An antibody Fv against a bacterial anti-sigma factor antagonist

The starting design was an antibody Fv that had no reliably predicted position on its target, a bacterial anti-sigma factor antagonist. All structures here were predicted by computer, and all outcomes were calculated from their interfaces rather than measured.

Target: MKVDVRHVDDVIIVDLEGRLVMGVGDELLREVMNELIAEDWKKILLNLRKVTIIDSSGIGEVVSSWKLGRRFGASVKLLRPAPQVQRTLRLTQLLPLLEVFDEEAEAVASFESD

Starting design: VH: QVQLQESGPGLVKPSETLSLTCTVSGGSISNSFYSWGWIRQPPGKGLEWIGSISSSGRTNYNPSLKSRVTISVDTSKNQFSLKMNSMTAADTAVYYCAREDRALDGNRLDLRNPPLDYWGQGTLVTVSS VL: QSALTQPPSVSGAPGQRVAISCTGSSANIGGFQSFHWYQQLPRTAPKLLIYGNDKRPSGVPDRFSGSQSGTSASLVITGLQPEDEADYFCQSYDYSLYAAVFGTGTKVTVL

Co-folded model of the target and the binder:
């Protein structure tokens, strides 16, 4: 999995590309999220659009990232993945708890009302 | 424009503690896009990174110096500081403070290796009995 | 030991091209394309010259350019000027140490 970090104003955007699965993808996401939260970033957008495969460990890490954010006063939101990955995410009961967006500009703007 | 200035004693006795302060002007030390570093240079030699501190107080230290170094931030004074214990003649150097700019590359954010975009003028610290 | 090795010195006549290598000693040096370069004029503080491998801060002439290959980087000065006589340091990050690392430094002499 490839990860790139960028920002728009004070919103941090984590671009994820490839396989968000046990062993590599989940560990890399965990490391990035731990660093962002430790440095007190409050507005984090996970871009899942280029995630090609996600397993239960990857789903668990997305959820853990959101929980870590809540614990430390950070808001974690998602950009919607490709349809086949989205079907896997819908099988969890976590979609109602997570804010998911289709467009980056809309997601970025949503942090101002939090 | 951001400016950094080191202050502290120029002479330290062996085994004593060095204490330096860097005063930041023209910008806020509380900005999460920056962290604040200390670098030293022995006369006629190369640069050595000592450590850095984020606006939230998170520190990162050179492993070779970590046991002797404490970096702290005082947001109310817009300052950050270096303490280095057990000074020896080998610690004689020019000490620089510098800004680590995490967002210098447009919309990219370099959390691990931000460039040092503004430096203080440096202060010579001599360790001598 | 420094994990980034540079030649101790390079020289060239005015108008010529010089190149400075910066060689990483292990795979833990340099994130994906994260080298910076600093110029230190005599008796002055270092100044950021190149960041993110190949980008110039405002005010740095375009005769300075940088590149990366693997765990190594290169700084190139074209059209060498007398004011380019200085020490040049590369800098990167060691992922195993979680620490910034400076190169050994290169003195550029203008003949």
């Amino acid at each position: 999995m490839k990860v790139d970090v960028r920002h728009v104003d004070d919103v941090i955007i984590v671009d994820l590309e490839g396989r968000l699965v046990m062993g590599v993808g989940d560990e890399l996401l965990r490391e990035v999220m731990n660093e962002l939260i430790a440095e007190d970033w409050k507005k984090i957008l996970l871009n899942l659009r280029k995630v090609t495969i996600i397993d239960s460990s990857g789903i668990g890490e997305v959820v853990s990232s959101w929980k870590l954010g809540r614990r430390f006063g950070a808001s974690v939101k998602l950009l919607r993945p490709a349809p086949q990955v989205q079907r896997t995410l819908r099988l969890t009961q976590l979609l109602p708890l997570l804010e998911v967006f289709d467009e980056e500009a809309e997601a970025v703007a949503s942090f101002e009302s939090d | 424009q951001v400016q950094l200035q080191e202050s502290g004693p120029g002479l330290v006795k062996p085994s004593e503690t060095l204490s330096l302060t860097c005063t930041v002007s023209g910008g806020s030390i509380s900005n999460s896009f920056y962290s604040w570093g200390w670098i030293r240079q022995p006369p006629g030699k190369g640069l050595e990174w000592i450590g850095s501190i984020s606006s939230s107080g998170r520190t990162n230290y050179n492993p070779s110096l970590k046991s002797r170094v404490t970096i702290s931030v005082d947001t109310s004074k817009n300052q950050f500081s270096l303490k280095m214990n057990s000074m020896t003649a080998a610690d004689t150097a020019v000490y620089y403070c510098a800004r680590e700019d995490r967002a210098l590359d447009g919309n990219r954010l370099d959390l691990r290796n931000p460039p040092l975009d503004y430096w203080g003028q440096g202060t010579l610290v001599t360790v001598s009995s | 030991q420094s994990a980034l090795t540079q030649p101790p010195s390079v020289s060239g006549a005015p108008g010529q091209r010089v190149a400075i290598s910066c060689t990483g000693s292990s795979a833990n040096i340099g994130g994906f394309q994260s080298f910076h370069w600093y110029q230190q004029l005599p008796r002055t503080a270092p100044k950021l010259l190149i960041y993110g491998n190949d980008k110039r801060p405002s005010g740095v002439p375009d005769r300075f350019s940088g590149s990366q290959s693997g765990t190594s980087a290169s700084l190139v000065i074209t059209g060498l000027q007398p004011e380019d006589e200085a020490d040049y340091f590369c800098q990167s990050y060691d992922y195993s140490l979680y620490a910034a690392v400076f190169g050994t430094g290169t003195k550029v002499t203008v003949l």

Binder residues carry H: for the heavy chain or L: for the light chain, and target residues have no prefix. Numbering is sequential along each chain.

With H:L111→H, predicted binding deteriorated relative to the starting design. Neither version settled on the target, so no contacts explain the cost of this more polar side chain in CDR-H3. Leucine stayed.

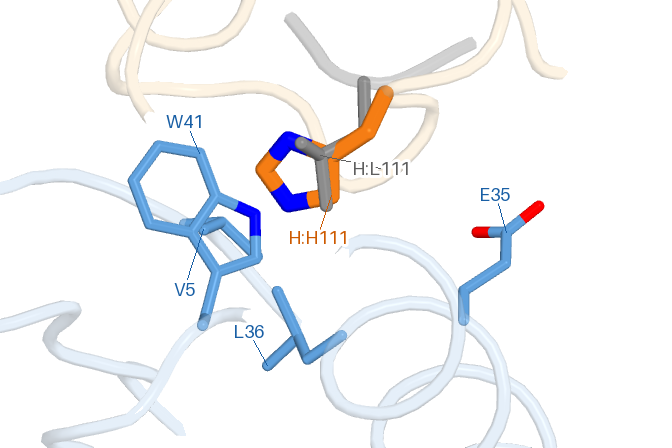
H:L111→H with target V5, E35, L36 and W41, showing the old side chain in gray, the new one in orange and target residues in blue. Throughout, dashed lines are the polar contacts of just the one model drawn; the text counts only contacts that most of the models share.

Modelling placed H:S32→E about level with the starting design. With either serine or glutamate at this CDR-H1 position the binder's placement remained uncertain, and the mutation was dropped.

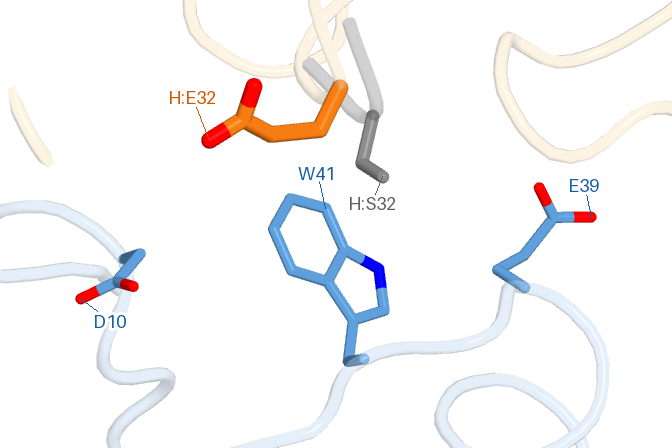
H:S32→E with target D10, E39 and W41.

The binder was modified through H:S32→R, and its predicted affinity rose. It now took a definite position, with the arginine hydrogen bonding to the backbone of D40 and lying against W41, both in a target loop. Arginine's reach and positive charge probably suited this acidic neighborhood in a way that serine and glutamate did not. This became the best design so far.

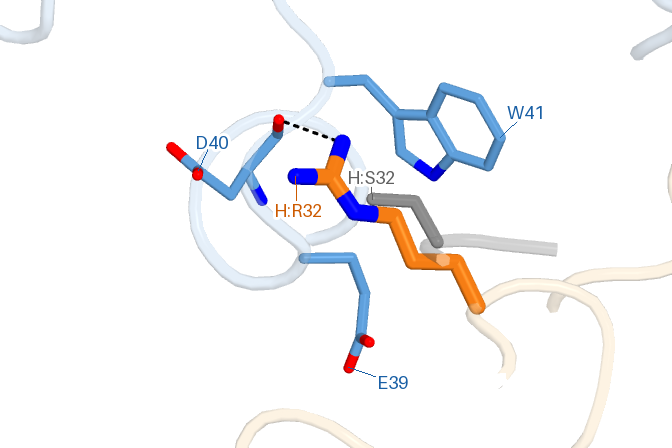
H:S32→R with target E39, D40 and W41.

Computationally, the binder carrying H:S54→D + H:L111→F bound far less favorably than the best design so far. H:S54 in CDR-H2 had hydrogen bonded to E39, and H:L111 had rested on the helix residues E35 and L36, but now the binder could no longer be placed reliably. Aspartate may have repelled E39, or phenylalanine may have crowded the helix. Their effects could not be separated, and both were discarded.

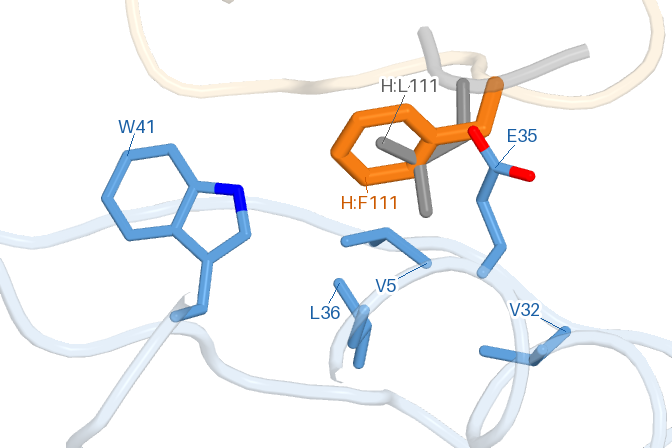
H:L111→F with target V5, V32, E35, L36 and W41.

Introduced together, H:S54→V + L:Y98→K improved the predicted affinity. Valine packed against E39 where serine had hydrogen bonded to it. In CDR-L3, tyrosine's hydrogen bond to E31 disappeared, and lysine found no lasting partner in this model. Elsewhere, H:R32 gained a hydrogen bond to the E39 backbone, H:R58 packed against A38 and H:N107 against R6, while H:S56 lost hydrogen bonds to E39 and the A38 backbone. The benefit may have come from this wider resettling, and neither mutation can be credited alone. Both were kept.

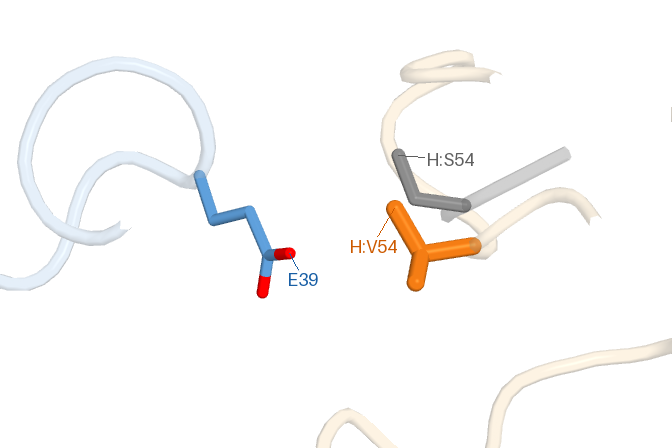
H:S54→V with target E39.

All told, the H:F33→Y + H:S56→K variant was predicted to bind more strongly than the best design so far. Tyrosine in CDR-H1 preserved the ring's packing against H7 and W41 and added a hydrogen bond to the D9 backbone. In CDR-H2, serine had only grazed E39, whereas lysine lay along E39 and D40 and formed a salt bridge with D40. These additions apparently outweighed the packing lost by H:R58 at A38 and by H:N107 and H:L109 at R6. The pair was carried forward.

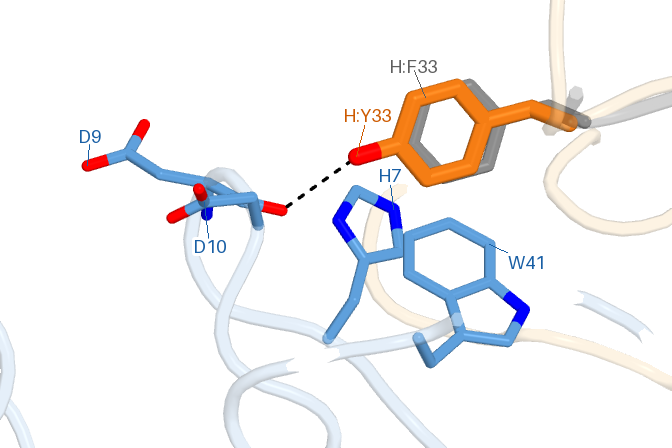
H:F33→Y with target H7, D9, D10 and W41.

With H:D101→N + L:L97→E, computed binding remained about that of the best design so far. Neither position, in CDR-H3 and CDR-L3 respectively, engaged the target consistently before or after, which may be why the altered charges mattered little. Neither mutation was kept.

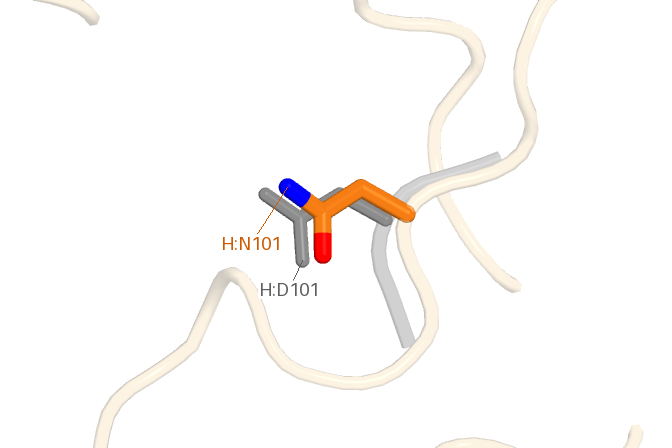
H:D101→N, with no target residue close enough to draw.

Modelling put L:L97→E alone roughly level with the best design so far. Glutamate, like leucine, made no sustained contact, and it was not retained. The result suggested that H:D101→N had also been close to neutral.

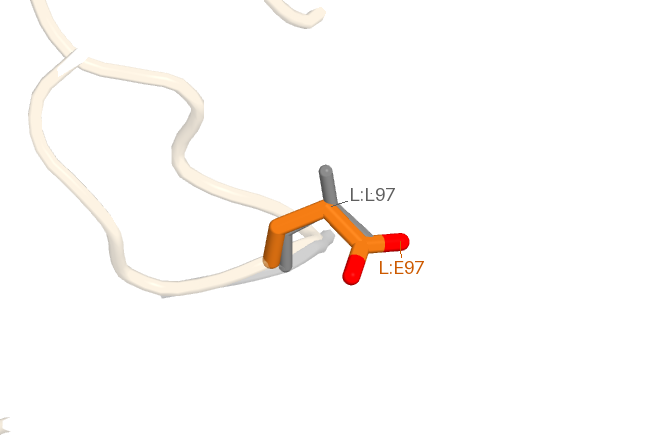
L:L97→E, with no target residue close enough to draw.

When the binder was modified through H:R102→L + H:A103→N, its predicted affinity fell sharply. In CDR-H3, leucine gave up arginine's salt bridge to E39 and supplied nothing in its place, while asparagine hydrogen bonded to and packed against H7, which alanine had only brushed. H:Y33 also lost its bond to the D9 backbone, and H:K56 its packing against E39. The broken salt bridge seemed the likelier cause, though the pairing left that unproven. Both were reverted.

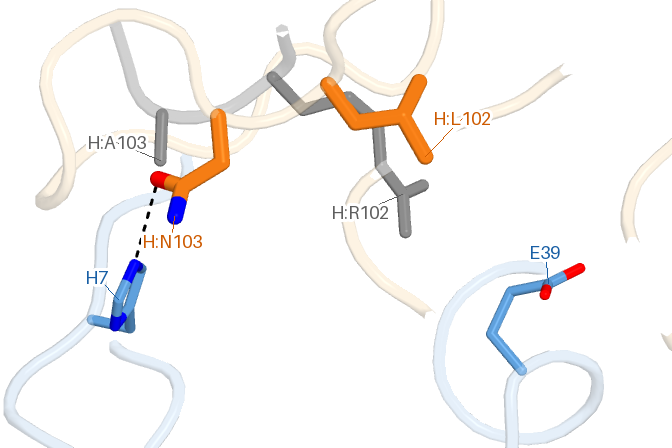
H:R102→L + H:A103→N with target H7 and E39.

Computationally, the binder carrying H:Y33→F + H:L109→I bound less favorably than the best design so far. Phenylalanine still sat against H7 and W41 but lacked the hydroxyl to bond with the D9 backbone. In CDR-H3, isoleucine kept leucine's backbone hydrogen bond and packing with V5, but leaned on R6 and H7 instead of W41, and H:L111 came away from L36. The missing bond, the shifted hydrophobic packing or both could account for the decline. The pair was dropped.

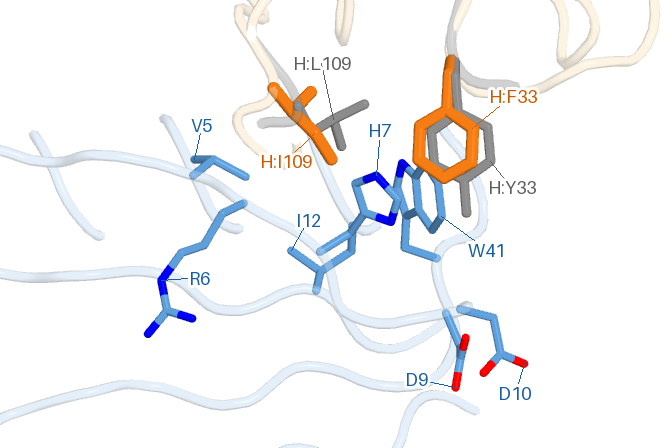
H:Y33→F + H:L109→I with target V5, R6, H7, D9, D10, I12 and W41.

Introduced into the binder, H:N60→S + H:A103→N + H:N113→Q gave an improved predicted affinity. H:N103 again replaced alanine's glancing contact with a hydrogen bond and packing at H7, while the other two positions had no persistent target contact in either form. The hold on H7 was thus the most visible explanation, although it was never tested alone. All three entered the best design so far.

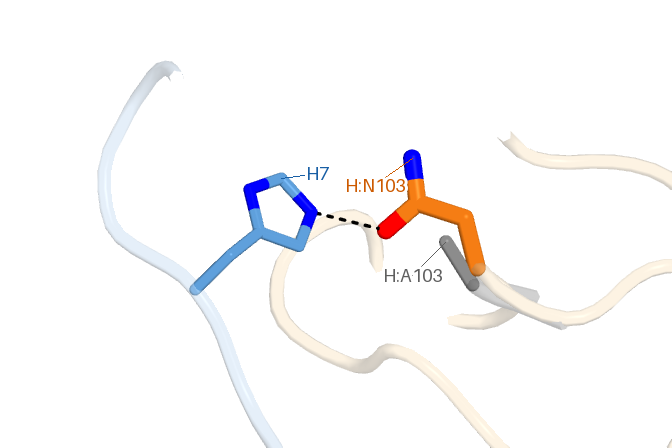
H:A103→N with target H7.

Overall, the H:R102→L + L:L97→E variant was predicted to bind far more weakly. The salt bridge from H:R102 to E39 vanished, and the light-chain position remained disengaged. H:R32 lost its bond to the D40 backbone, and H:Y33 its hold on H7 and D9. New hydrogen bonds to K2 from the backbones of L:A27, L:I29 and L:G30 did not compensate. Since L:L97→E alone had changed little earlier, losing the arginine was the probable cause. The design was set aside.

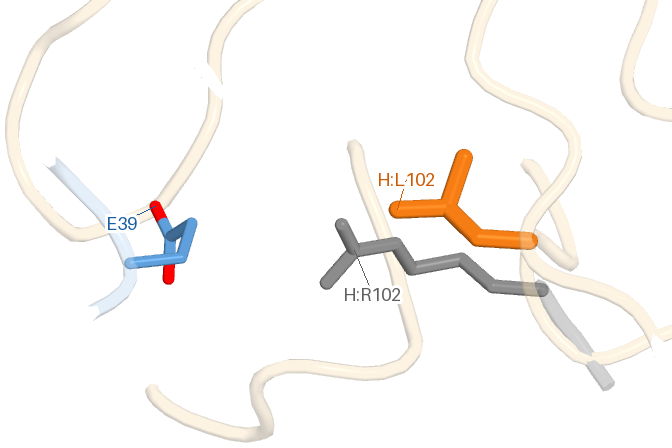
H:R102→L with target E39.

With H:N31→S + H:D101→N, predicted binding deteriorated greatly relative to the best design so far. Neither position had a stable target contact before or after, so direct contacts do not explain the drop. H:Y33 did lose its bond to the D9 backbone, and H:R58 its packing against E39, hinting at an indirect effect. Both mutations were discarded.

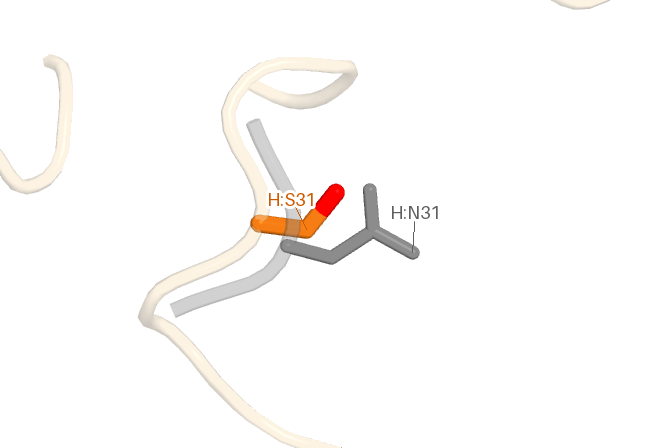
H:N31→S, with no target residue close enough to draw.

Modelling placed H:D101→N + L:L97→E, now on the background containing H:N103, about level with the best design so far. Both positions again lacked lasting contacts. H:L109 gained packing against I12 without evident benefit, and the pair was left out.

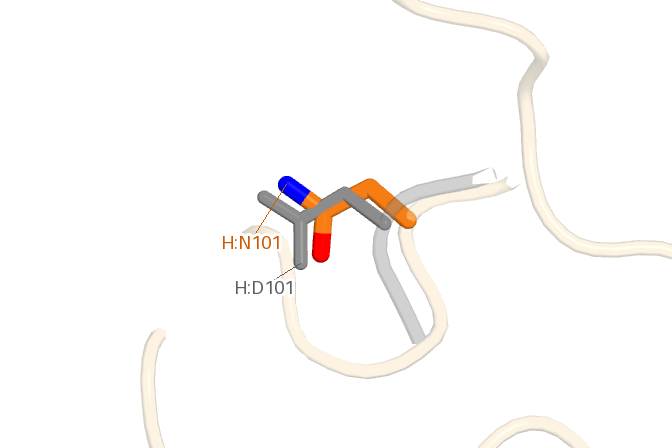
H:D101→N, with no target residue close enough to draw.

The binder was modified through H:N31→S + H:D101→N + L:L97→E, and its predicted affinity fell steeply. None of these positions held the target before or after, yet H:R32 and H:Y33 lost their bonds to the E39 and D9 backbones, respectively, and H:K56 its packing against E39. Comparison with the preceding design singled out H:N31→S on this background. The asparagine perhaps helped shape CDR-H1 so that its neighbors could reach the target. None of the mutations was kept.

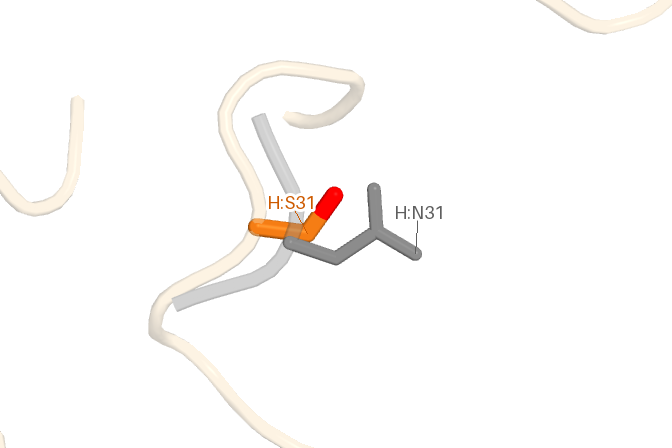
H:N31→S, with no target residue close enough to draw.

The best design overall carried H:S32→R + H:F33→Y + H:S54→V + H:S56→K + H:N60→S + H:A103→N + H:N113→Q + L:Y98→K. It had a confidently modelled interface and far better predicted binding than the start.

Final design: VH: QVQLQESGPGLVKPSETLSLTCTVSGGSISNRYYSWGWIRQPPGKGLEWIGSIVSKGRTSYNPSLKSRVTISVDTSKNQFSLKMNSMTAADTAVYYCAREDRNLDGNRLDLRQPPLDYWGQGTLVTVSS VL: QSALTQPPSVSGAPGQRVAISCTGSSANIGGFQSFHWYQQLPRTAPKLLIYGNDKRPSGVPDRFSGSQSGTSASLVITGLQPEDEADYFCQSYDYSLKAAVFGTGTKVTVL

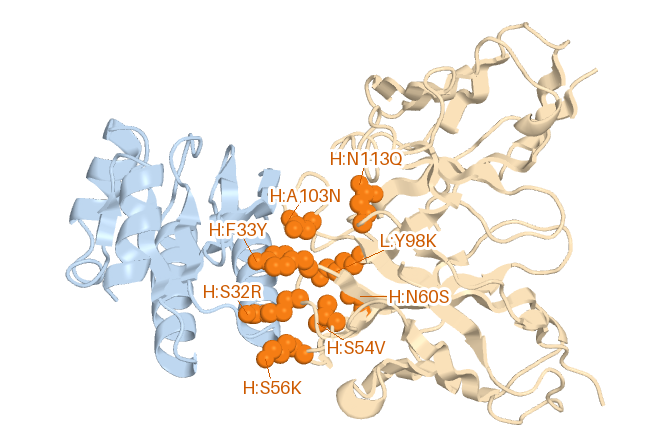
The whole final complex, with the target in pale blue, the binder in pale orange and side chains that differ from the start as orange spheres.

The predictions favored long, positively charged side chains facing the target's acidic helix and adjoining loop. In the final model, salt bridges joined H:R102 to E39, H:R58 to E35 and E39, H:R112 to E31 and E35, H:K56 to D40, and L:K98, by then engaged, to E31. H:R32 bonded to the E39 and D40 backbones and lay against W41, while the small, nonpolar H:V54 sat against E39.

Along the target's strand, they favored backbone pairing of H:L109 with V5 and H:N107 with H7, supported by a bond from the H:G106 backbone to H7 and a salt bridge from H:R108 to D4. The preferred side chains nearby were an amide at H:103 for H7, a hydroxyl-bearing ring at H:33 for H7, W41 and the D9 backbone, and leucines at H:109 and H:111 for V5, W41 and L36. The predictions argued against replacing H:R102 with leucine, H:L111 with histidine, or H:N31 with serine, even though that asparagine made no steady contact. Less certainly, because each appeared in just one pair, they also disfavored aspartate at H:54, isoleucine at H:109 and phenylalanine at H:111.